# Reshaping an antibody against a HicA family toxin

The target, an addiction module toxin of the HicA family: MRLPRDVNGEEAVRALLRLGFSDLRQTGSHRIMRKEGRTVVVPMHRPIKPGTLKGLIEQSGVSLDDFLREL

The starting antibody Fv: VH: EVQLVQSGAEVKKPGASVKVSCKASGYTFTDHRTHWVRQAPGQGLEWIGGISPKYDSIIYRRKFQGRVTMTADTSTSTVYMELSSLRSEDTAVYYCARFYDNALDYWGQGTLVTVSS VL: DVQVTQSPSSLSASVGDRVTITCRSSQSVLEIVGKTLLSWYLHKPGKAPQLLIYEASNRASGVPDRFSGSGSGTDFTLTISSLQPEDFATYYCMQDGGEDVTFGQGTKVEIK

This is the structural model for those sequences.
Amino acid sequence: MRLPRDVNGEEAVRALLRLGFSDLRQTGSHRIMRKEGRTVVVPMHRPIKPGTLKGLIEQSGVSLDDFLREL
Amino acid sequence: EVQLVQSGAEVKKPGASVKVSCKASGYTFTDHRTHWVRQAPGQGLEWIGGISPKYDSIIYRRKFQGRVTMTADTSTSTVYMELSSLRSEDTAVYYCARFYDNALDYWGQGTLVTVSS
Amino acid sequence: DVQVTQSPSSLSASVGDRVTITCRSSQSVLEIVGKTLLSWYLHKPGKAPQLLIYEASNRASGVPDRFSGSGSGTDFTLTISSLQPEDFATYYCMQDGGEDVTFGQGTKVEIK
């Protein structure tokens, strides 16, 4: 699966919410999400750079397929 | 200028429910979580839960799961906390507080809820 | 659940005294983006709690510099370098684990 190039921060937050993450706070231009000991830092950019998106999906412990399914 | 103004004191019987409101002003309501904290007579502060108004993302303390409901109305910048199946042990002052800078920086004035037969 | 224990539970002190209150968490306090999620509050009867220290060691706006916070991991300290008449209150630490927020049981500072 290839990383999409036009996912914005809002879409990533909503995908993580559907995957059971909680929205804890916004710090600067980043949203902090957490589930069961995993913390994900989401930049609220439009769009998120692809390398950064890959990194946050890895932080989440969620498969790329599961993340993309919830976009 | 940041203000959190809570609804007035309530007297309830055991088994009833109470709904406390917390109206925010002086800041962008949706940018911040609102937490609820209570203090029973002679006791310390006890966290109940918190809500992110933007995403309606809610975390309840496990102890209150099933008895507490938090909602937010972004059109009025108001958070609500409803506690059901009240017991005498739920007698407390209930506070709402804004979460900012990893802390609770502004607090409402408190709402006394008295549960008595 | 994370348990938080303050020490002492109460103390008596005179104006001008140095006061030290400790806070111990049963688990290492959460760090997010290099910030430790431990805060300190002052609470007087009939008033709302007041934030003193956030992120373990940062004074909140308007808080006098006689208040300081320190610590990391599981052990944290609030220090009042020279106690003033307005400082007689109950003090609470709070750990924020994101999904588990816990206050210490409180430390009552009374005038001697």

Residues are numbered sequentially along each chain, and the antibody's are marked heavy or light. Every structure and binding effect here comes from computation, not measurement.

The site spans the target's strands and a neighboring helix. Heavy CDR-H1 and CDR-H2 meet the strand around target D23, with CDR-H2 also reaching the helix. CDR-H3 faces target R25, and the light loops lie near target I32, R34 and E36. The starting design is the current lead until a variant beats it.

## Heavy S57→Y

Heavy S57 in CDR-H2 hydrogen-bonds to the backbone of target D23. How does tyrosine fare there?

The swap is a predicted loss. The variant cannot be placed reliably, but a large ring may not fit so near the strand.

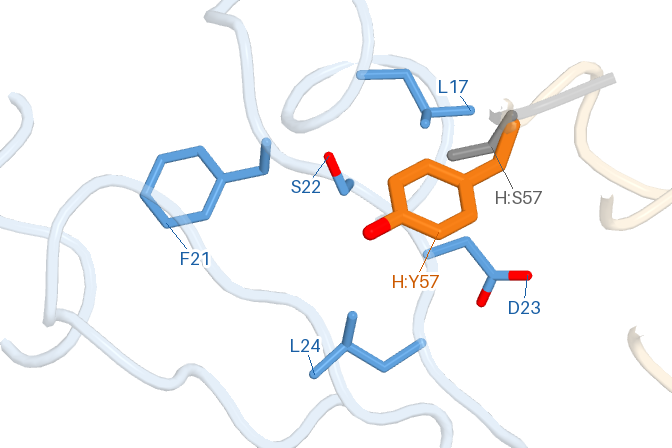
Heavy S57→Y overlaid on the earlier pose near target S22 and D23, with the old side chain gray, the new one orange and target residues blue. These views use one predicted model apiece and draw its polar contacts as dashes; only those that persist from model to model count as bonds in the text.

## Heavy R33→F/T34→I/F99→L, light E99→D

Heavy R33 and light E99 hydrogen-bond to the backbone of target D23 and E36, respectively. Heavy F99 grazes target L24 and R25, while heavy T34 has no lasting contact. What do these swaps do together?

They are computed to be unfavorable, and the pose is uncertain. One possible cause is that phenylalanine cannot supply arginine's hydrogen bond.

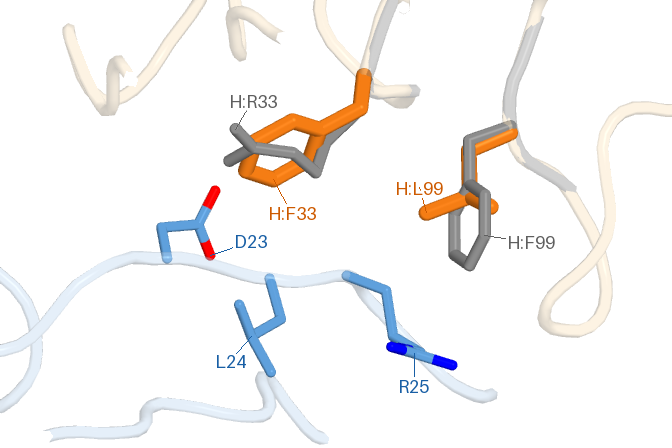
Heavy R33→F/F99→L overlaid on the earlier pose, with target D23, L24 and R25.

## Heavy Y55→Q, light V33→W/E99→H

Heavy Y55 hydrogen-bonds to target E10 and rests against V13, R14 and L17 of the target helix. Light V33 skims target I32 and V41, and light E99 bonds to target E36. What follows from replacing all three?

A predicted loss follows, with no dependable pose. Glutamine probably covers the helix less well than a ring, though the light swaps may contribute.

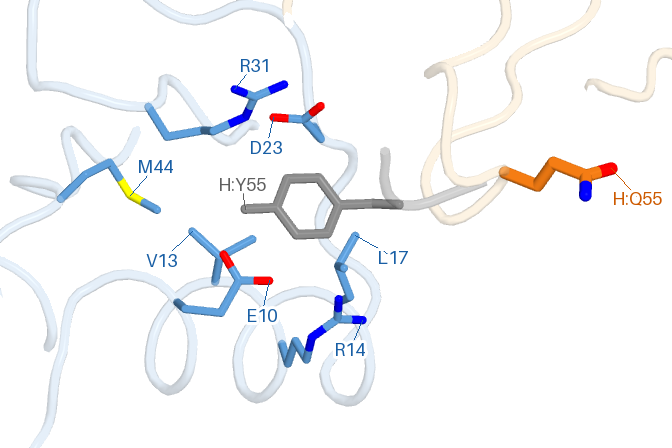
Heavy Y55→Q overlaid on the earlier pose, with target E10, V13, R14 and L17.

## Heavy S57→T/N102→L, light V33→Y/G97→L

Heavy S57 and N102 hydrogen-bond to target D23 and R25, respectively, while light V33 and G97 only brush the target. How do bulkier or greasier side chains do?

The set is computed to be unfavorable. Its contacts are unresolved, but leucine's inability to keep the bond to target R25 is one candidate reason.

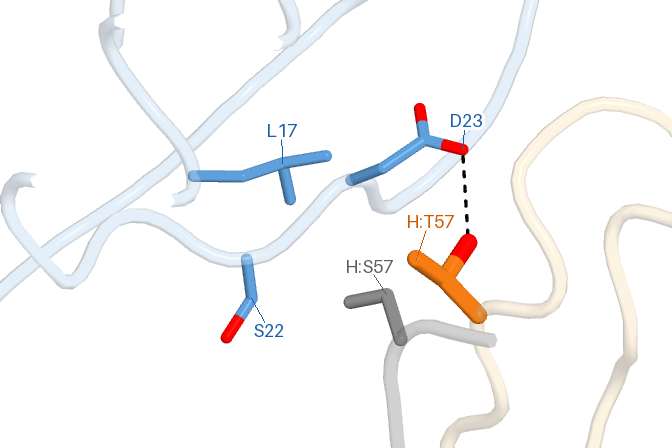
Heavy S57→T beside target L17, S22 and D23.

## Heavy F99→L

Heavy F99 in CDR-H3 makes only glancing contact with target L24 and R25. What does leucine do on its own?

It brings a large predicted gain, and this variant becomes the current lead. Heavy L99 settles against target R25, while heavy N102 gives up its packing there. The branched side chain may fit arginine's hydrocarbon stem better than a flat ring does. Its earlier companion swaps apparently masked this benefit.

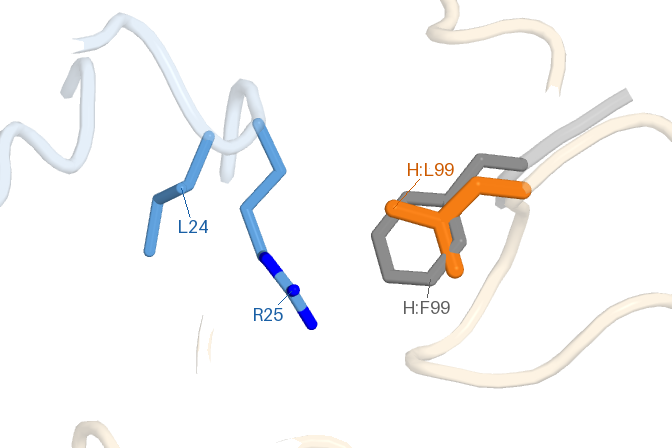
Heavy F99→L beside target L24 and R25.

## Light L30→E

Light L30 in CDR-L1 leans on target R34. What happens with an acid in its place?

Predicted binding is about unchanged, so the current lead stays. Light E30 forms a salt bridge with target R34, but light E99 loses its bond to target E36 and heavy S52 its packing against target D23. These effects may cancel.

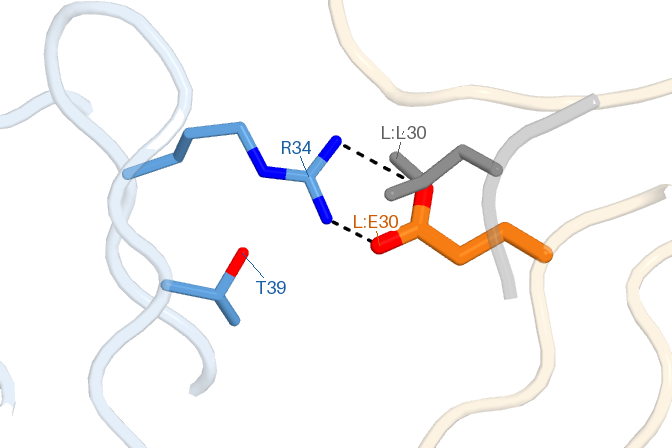
Light L30→E beside target R34 and T39.

## Heavy Y55→M, light V33→R/L37→D

Heavy Y55 covers the helix, while light V33 and L37 graze target I32 and R25, respectively. How do methionine and two new charges fare?

The predicted loss is large, and no trustworthy pose emerges. Methionine lacks tyrosine's ring and hydroxyl, which may matter, but the charges could share the blame.

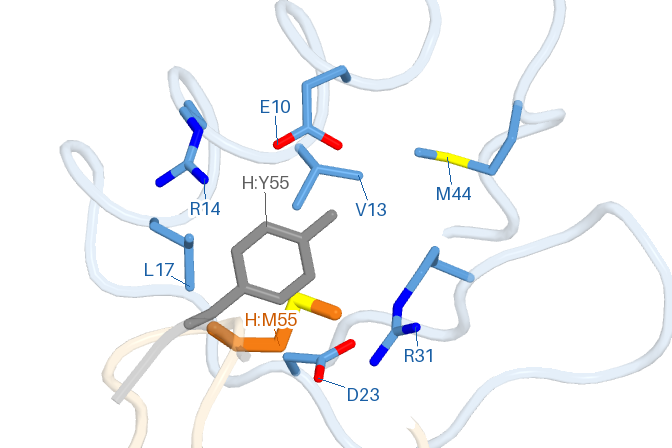
Heavy Y55→M overlaid on the earlier pose, with target E10, V13, R14 and L17.

## Heavy K54→N/I59→T, light L30→Y

In the current lead, heavy K54 just reaches target E10, heavy I59 lies against target S22, and light L30 against target R34. What is the effect of this trio?

It is computed to be strongly unfavorable. Light Y30 hydrogen-bonds to target R34 and T39, and the heavy N54 backbone to target R14. However, heavy T59 scarcely meets target S22, heavy Y55 loses target E10, and light E99 loses its bond to target E36. The new bonds seem not to repay the disruption.

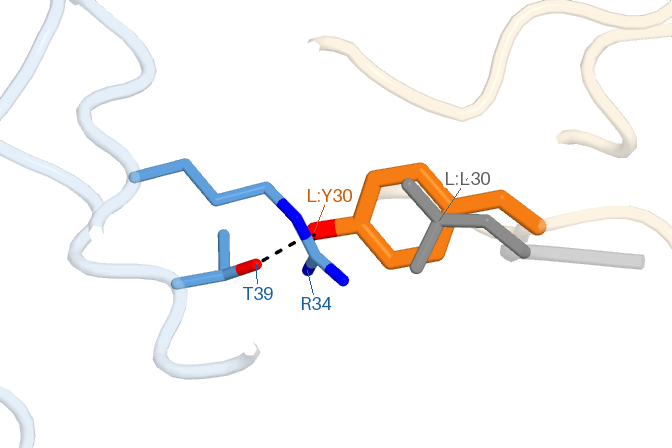
Light L30→Y beside target R34 and T39.

## Heavy K54→R

Heavy K54 in CDR-H2 has only marginal contact with target E10. Does the choice of basic side chain matter?

Arginine gives a predicted gain and joins the current lead. The contacts do not explain why: heavy R54 sits near the like-charged target R31, and light G97 and E99 lose hydrogen bonds.

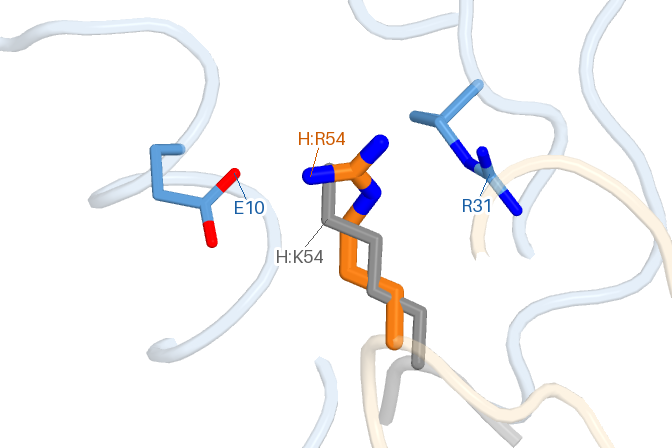
Heavy K54→R beside target E10 and R31.

## Heavy R33→Q/Y55→D/S57→L, light V33→W

Heavy R33 and S57 hold the backbone of target D23, heavy Y55 lies along the helix, and light V33 skims target I32 and V41. What comes of changing them all?

The result is a large predicted loss with an unsettled pose. Aspartate near the acidic target E10 and D23 may be repelled, and leucine lacks serine's hydroxyl.

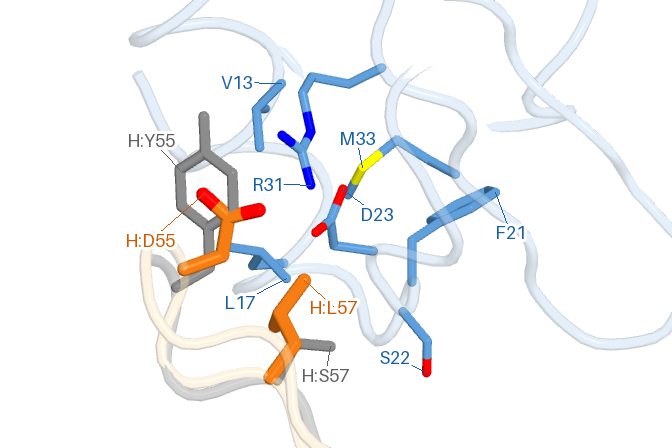
Heavy Y55→D/S57→L overlaid on the earlier pose, with target V13, L17, D23 and R31.

## Heavy R33→N, light L30→E/E99→D

Besides bonding to target D23, heavy R33 rests on target L24. Light L30 meets target R34, and light E99 is now only loosely engaged. How does this variant compare?

It is computed to be roughly neutral and is not kept. Heavy N33 hydrogen-bonds to target D23 and the L24 backbone, light E30 pairs with target R34, and light D99 remains peripheral. The exchanged contacts may be of similar worth.

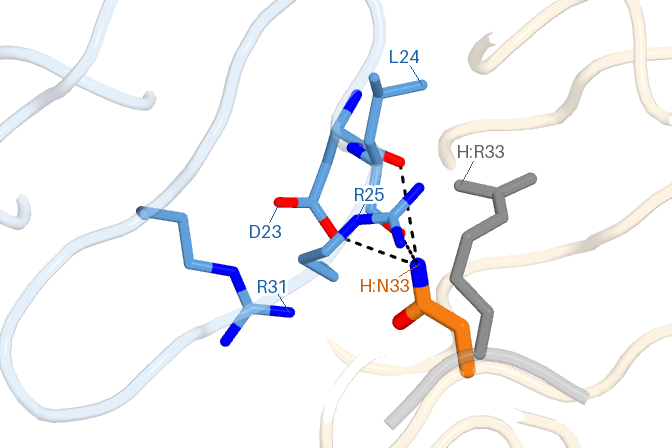
Heavy R33→N beside target D23, L24, R25 and R31.

## Heavy R33→N/L104→F, light V33→L/G97→E

Heavy R33 still holds target D23 and L24, and heavy L104 has no stable target contact. Light V33 brushes target I32 and V41, and light G97 target R34. How does asparagine do in this company?

The combination is computed to be favorable and becomes the current lead. Heavy N33 bonds to the backbone of target D23 and L24, light L33 nestles against target T27 and V41, and light E97 forms a salt bridge with target R34. Light E99 re-engages, while heavy F104 stays off the target. The fuller light-chain contact plausibly helps, though no swap is isolated.

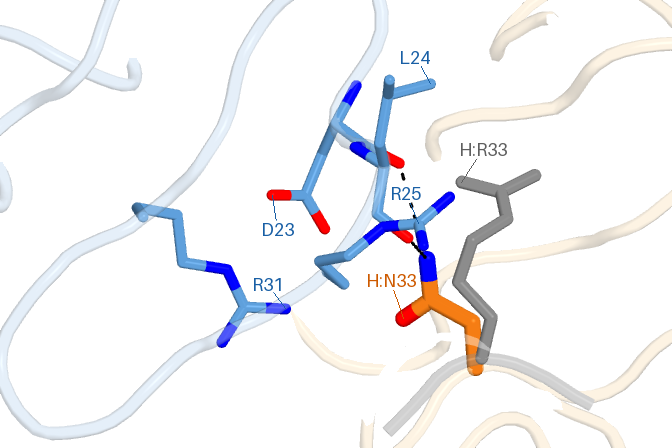
Heavy R33→N with target D23, L24, R25 and R31.

## Heavy T34→I/D101→G, light V101→Y

These residues, in CDR-H1, CDR-H3 and CDR-L3, make no persistent contact with the target. What does swapping them do?

A predicted gain carries all three into the current lead. Light Y101 hydrogen-bonds to target R25, heavy G101 edges up to target R25 and Q26, and heavy I34 stays out of contact. Elsewhere some contacts fade, but the heavy D31 backbone bonds to target R31 and light E99 to target S22. Both the new hydroxyl and loop adjustment may contribute.

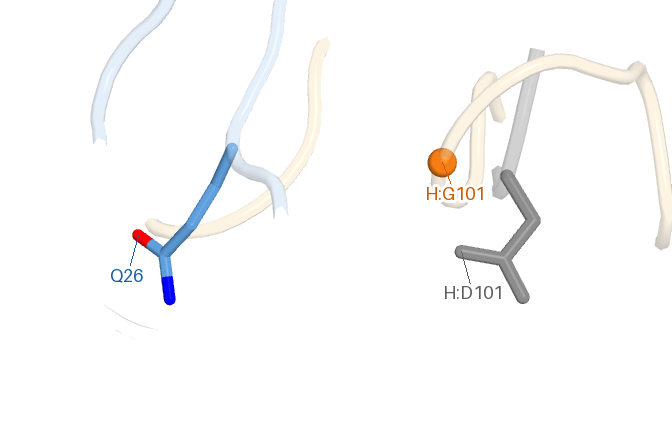
Heavy D101→G beside target Q26.

## Light D96→Y

Light D96 in CDR-L3 forms a salt bridge with target R25. How does a ring compare?

Tyrosine is computed to be strongly unfavorable. The pose is too uncertain to read, but removing the arginine's charge partner is a likely cause, perhaps along with crowding.

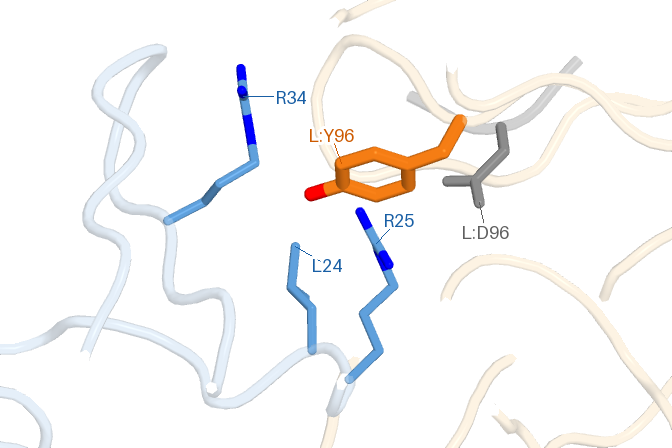
Light D96→Y beside target L24, R25 and R34.

## Light L30→P

Light L30 still lies against target R34. What does proline do here?

It causes a large predicted loss. Light P30 keeps no regular contact, and interactions with target S22, R31 and T39 lapse elsewhere. Since glutamate is tolerated, the trouble may be losing touch with target R34 or bending CDR-L1.

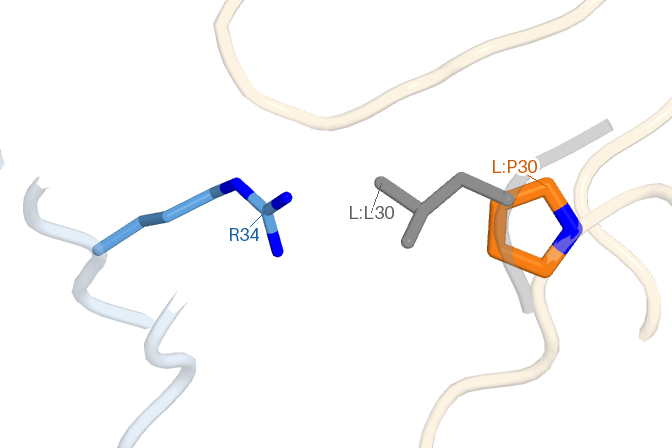
Light L30→P beside target R34.

## Heavy N102→G

Heavy N102 in CDR-H3 hydrogen-bonds to target R25. What if its side chain goes?

A large predicted loss results. Glycine hardly reaches target R25, and heavy D31 and S57 lose their bonds too. The amide probably both holds the arginine and steadies the wider fit.

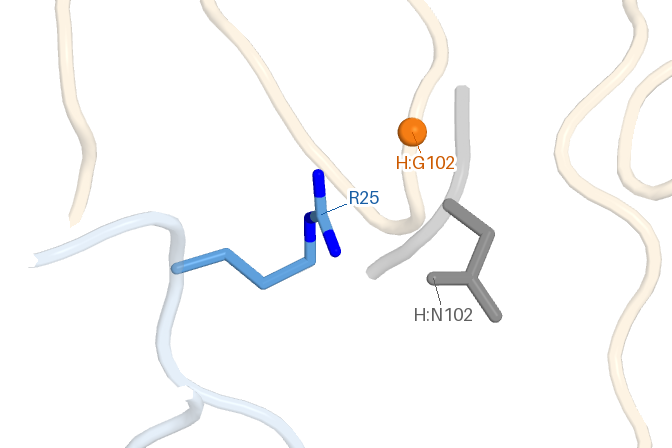
Heavy N102→G beside target R25.

## Heavy N33→H, light L30→P/E99→P

Heavy N33 hydrogen-bonds to target D23, L24 and R31, light L30 leans on target R34, and light E99 bonds to target S22. How do histidine and two prolines fare?

Together they are computed to be strongly unfavorable. Heavy H33 keeps the strand bonds but not the one to target R31, the prolines make little or no contact, and heavy N102 loses its bond to target R25. Light L30→P, costly alone, may explain much of this.

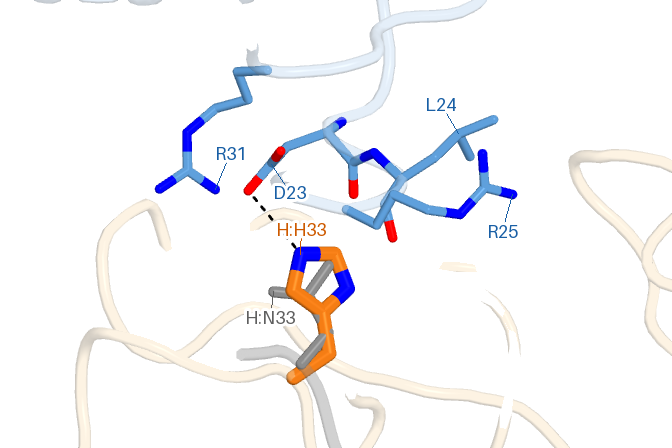
Heavy N33→H beside target D23, L24, R25 and R31.

## The best design and what the target favors

The best design carries heavy R33→N/T34→I/K54→R/F99→L/D101→G/L104→F and light V33→L/G97→E/V101→Y. It shows a large predicted gain over the start, with a confidently modelled interface.

Its sequence: VH: EVQLVQSGAEVKKPGASVKVSCKASGYTFTDHNIHWVRQAPGQGLEWIGGISPRYDSIIYRRKFQGRVTMTADTSTSTVYMELSSLRSEDTAVYYCARLYGNAFDYWGQGTLVTVSS VL: DVQVTQSPSSLSASVGDRVTITCRSSQSVLEILGKTLLSWYLHKPGKAPQLLIYEASNRASGVPDRFSGSGSGTDFTLTISSLQPEDFATYYCMQDEGEDYTFGQGTKVEIK

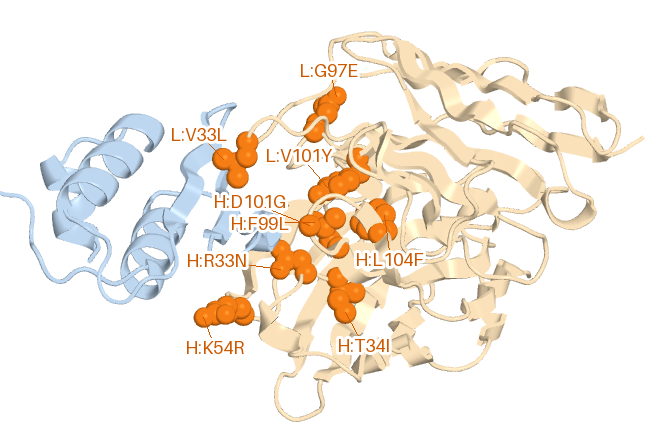
The final complex, with the target pale blue, the binder pale orange and side chains that differ from the start as orange spheres.

The predictions favor surrounding target R25 with an acid at light 96, an amide at heavy 102 and leucine at heavy 99, each supported by a single swap. Tyrosine at light 101 adds a hydrogen bond but is tested only in a group.

Along target D23 and L24, they favor compact hydrogen-bonding side chains at heavy 33, 52 and 57, and toward the helix, arginine at heavy 54 and tyrosine at heavy 55. Aliphatic residues at light 30, 32 and 33 cover the strands around target R34 and V41, with glutamate tolerated at light 30.

They disfavor bulk at heavy 57, proline at light 30 and removing the polar partners of target R25. Every variant that replaces heavy Y55 is also a predicted loss, though always alongside other swaps.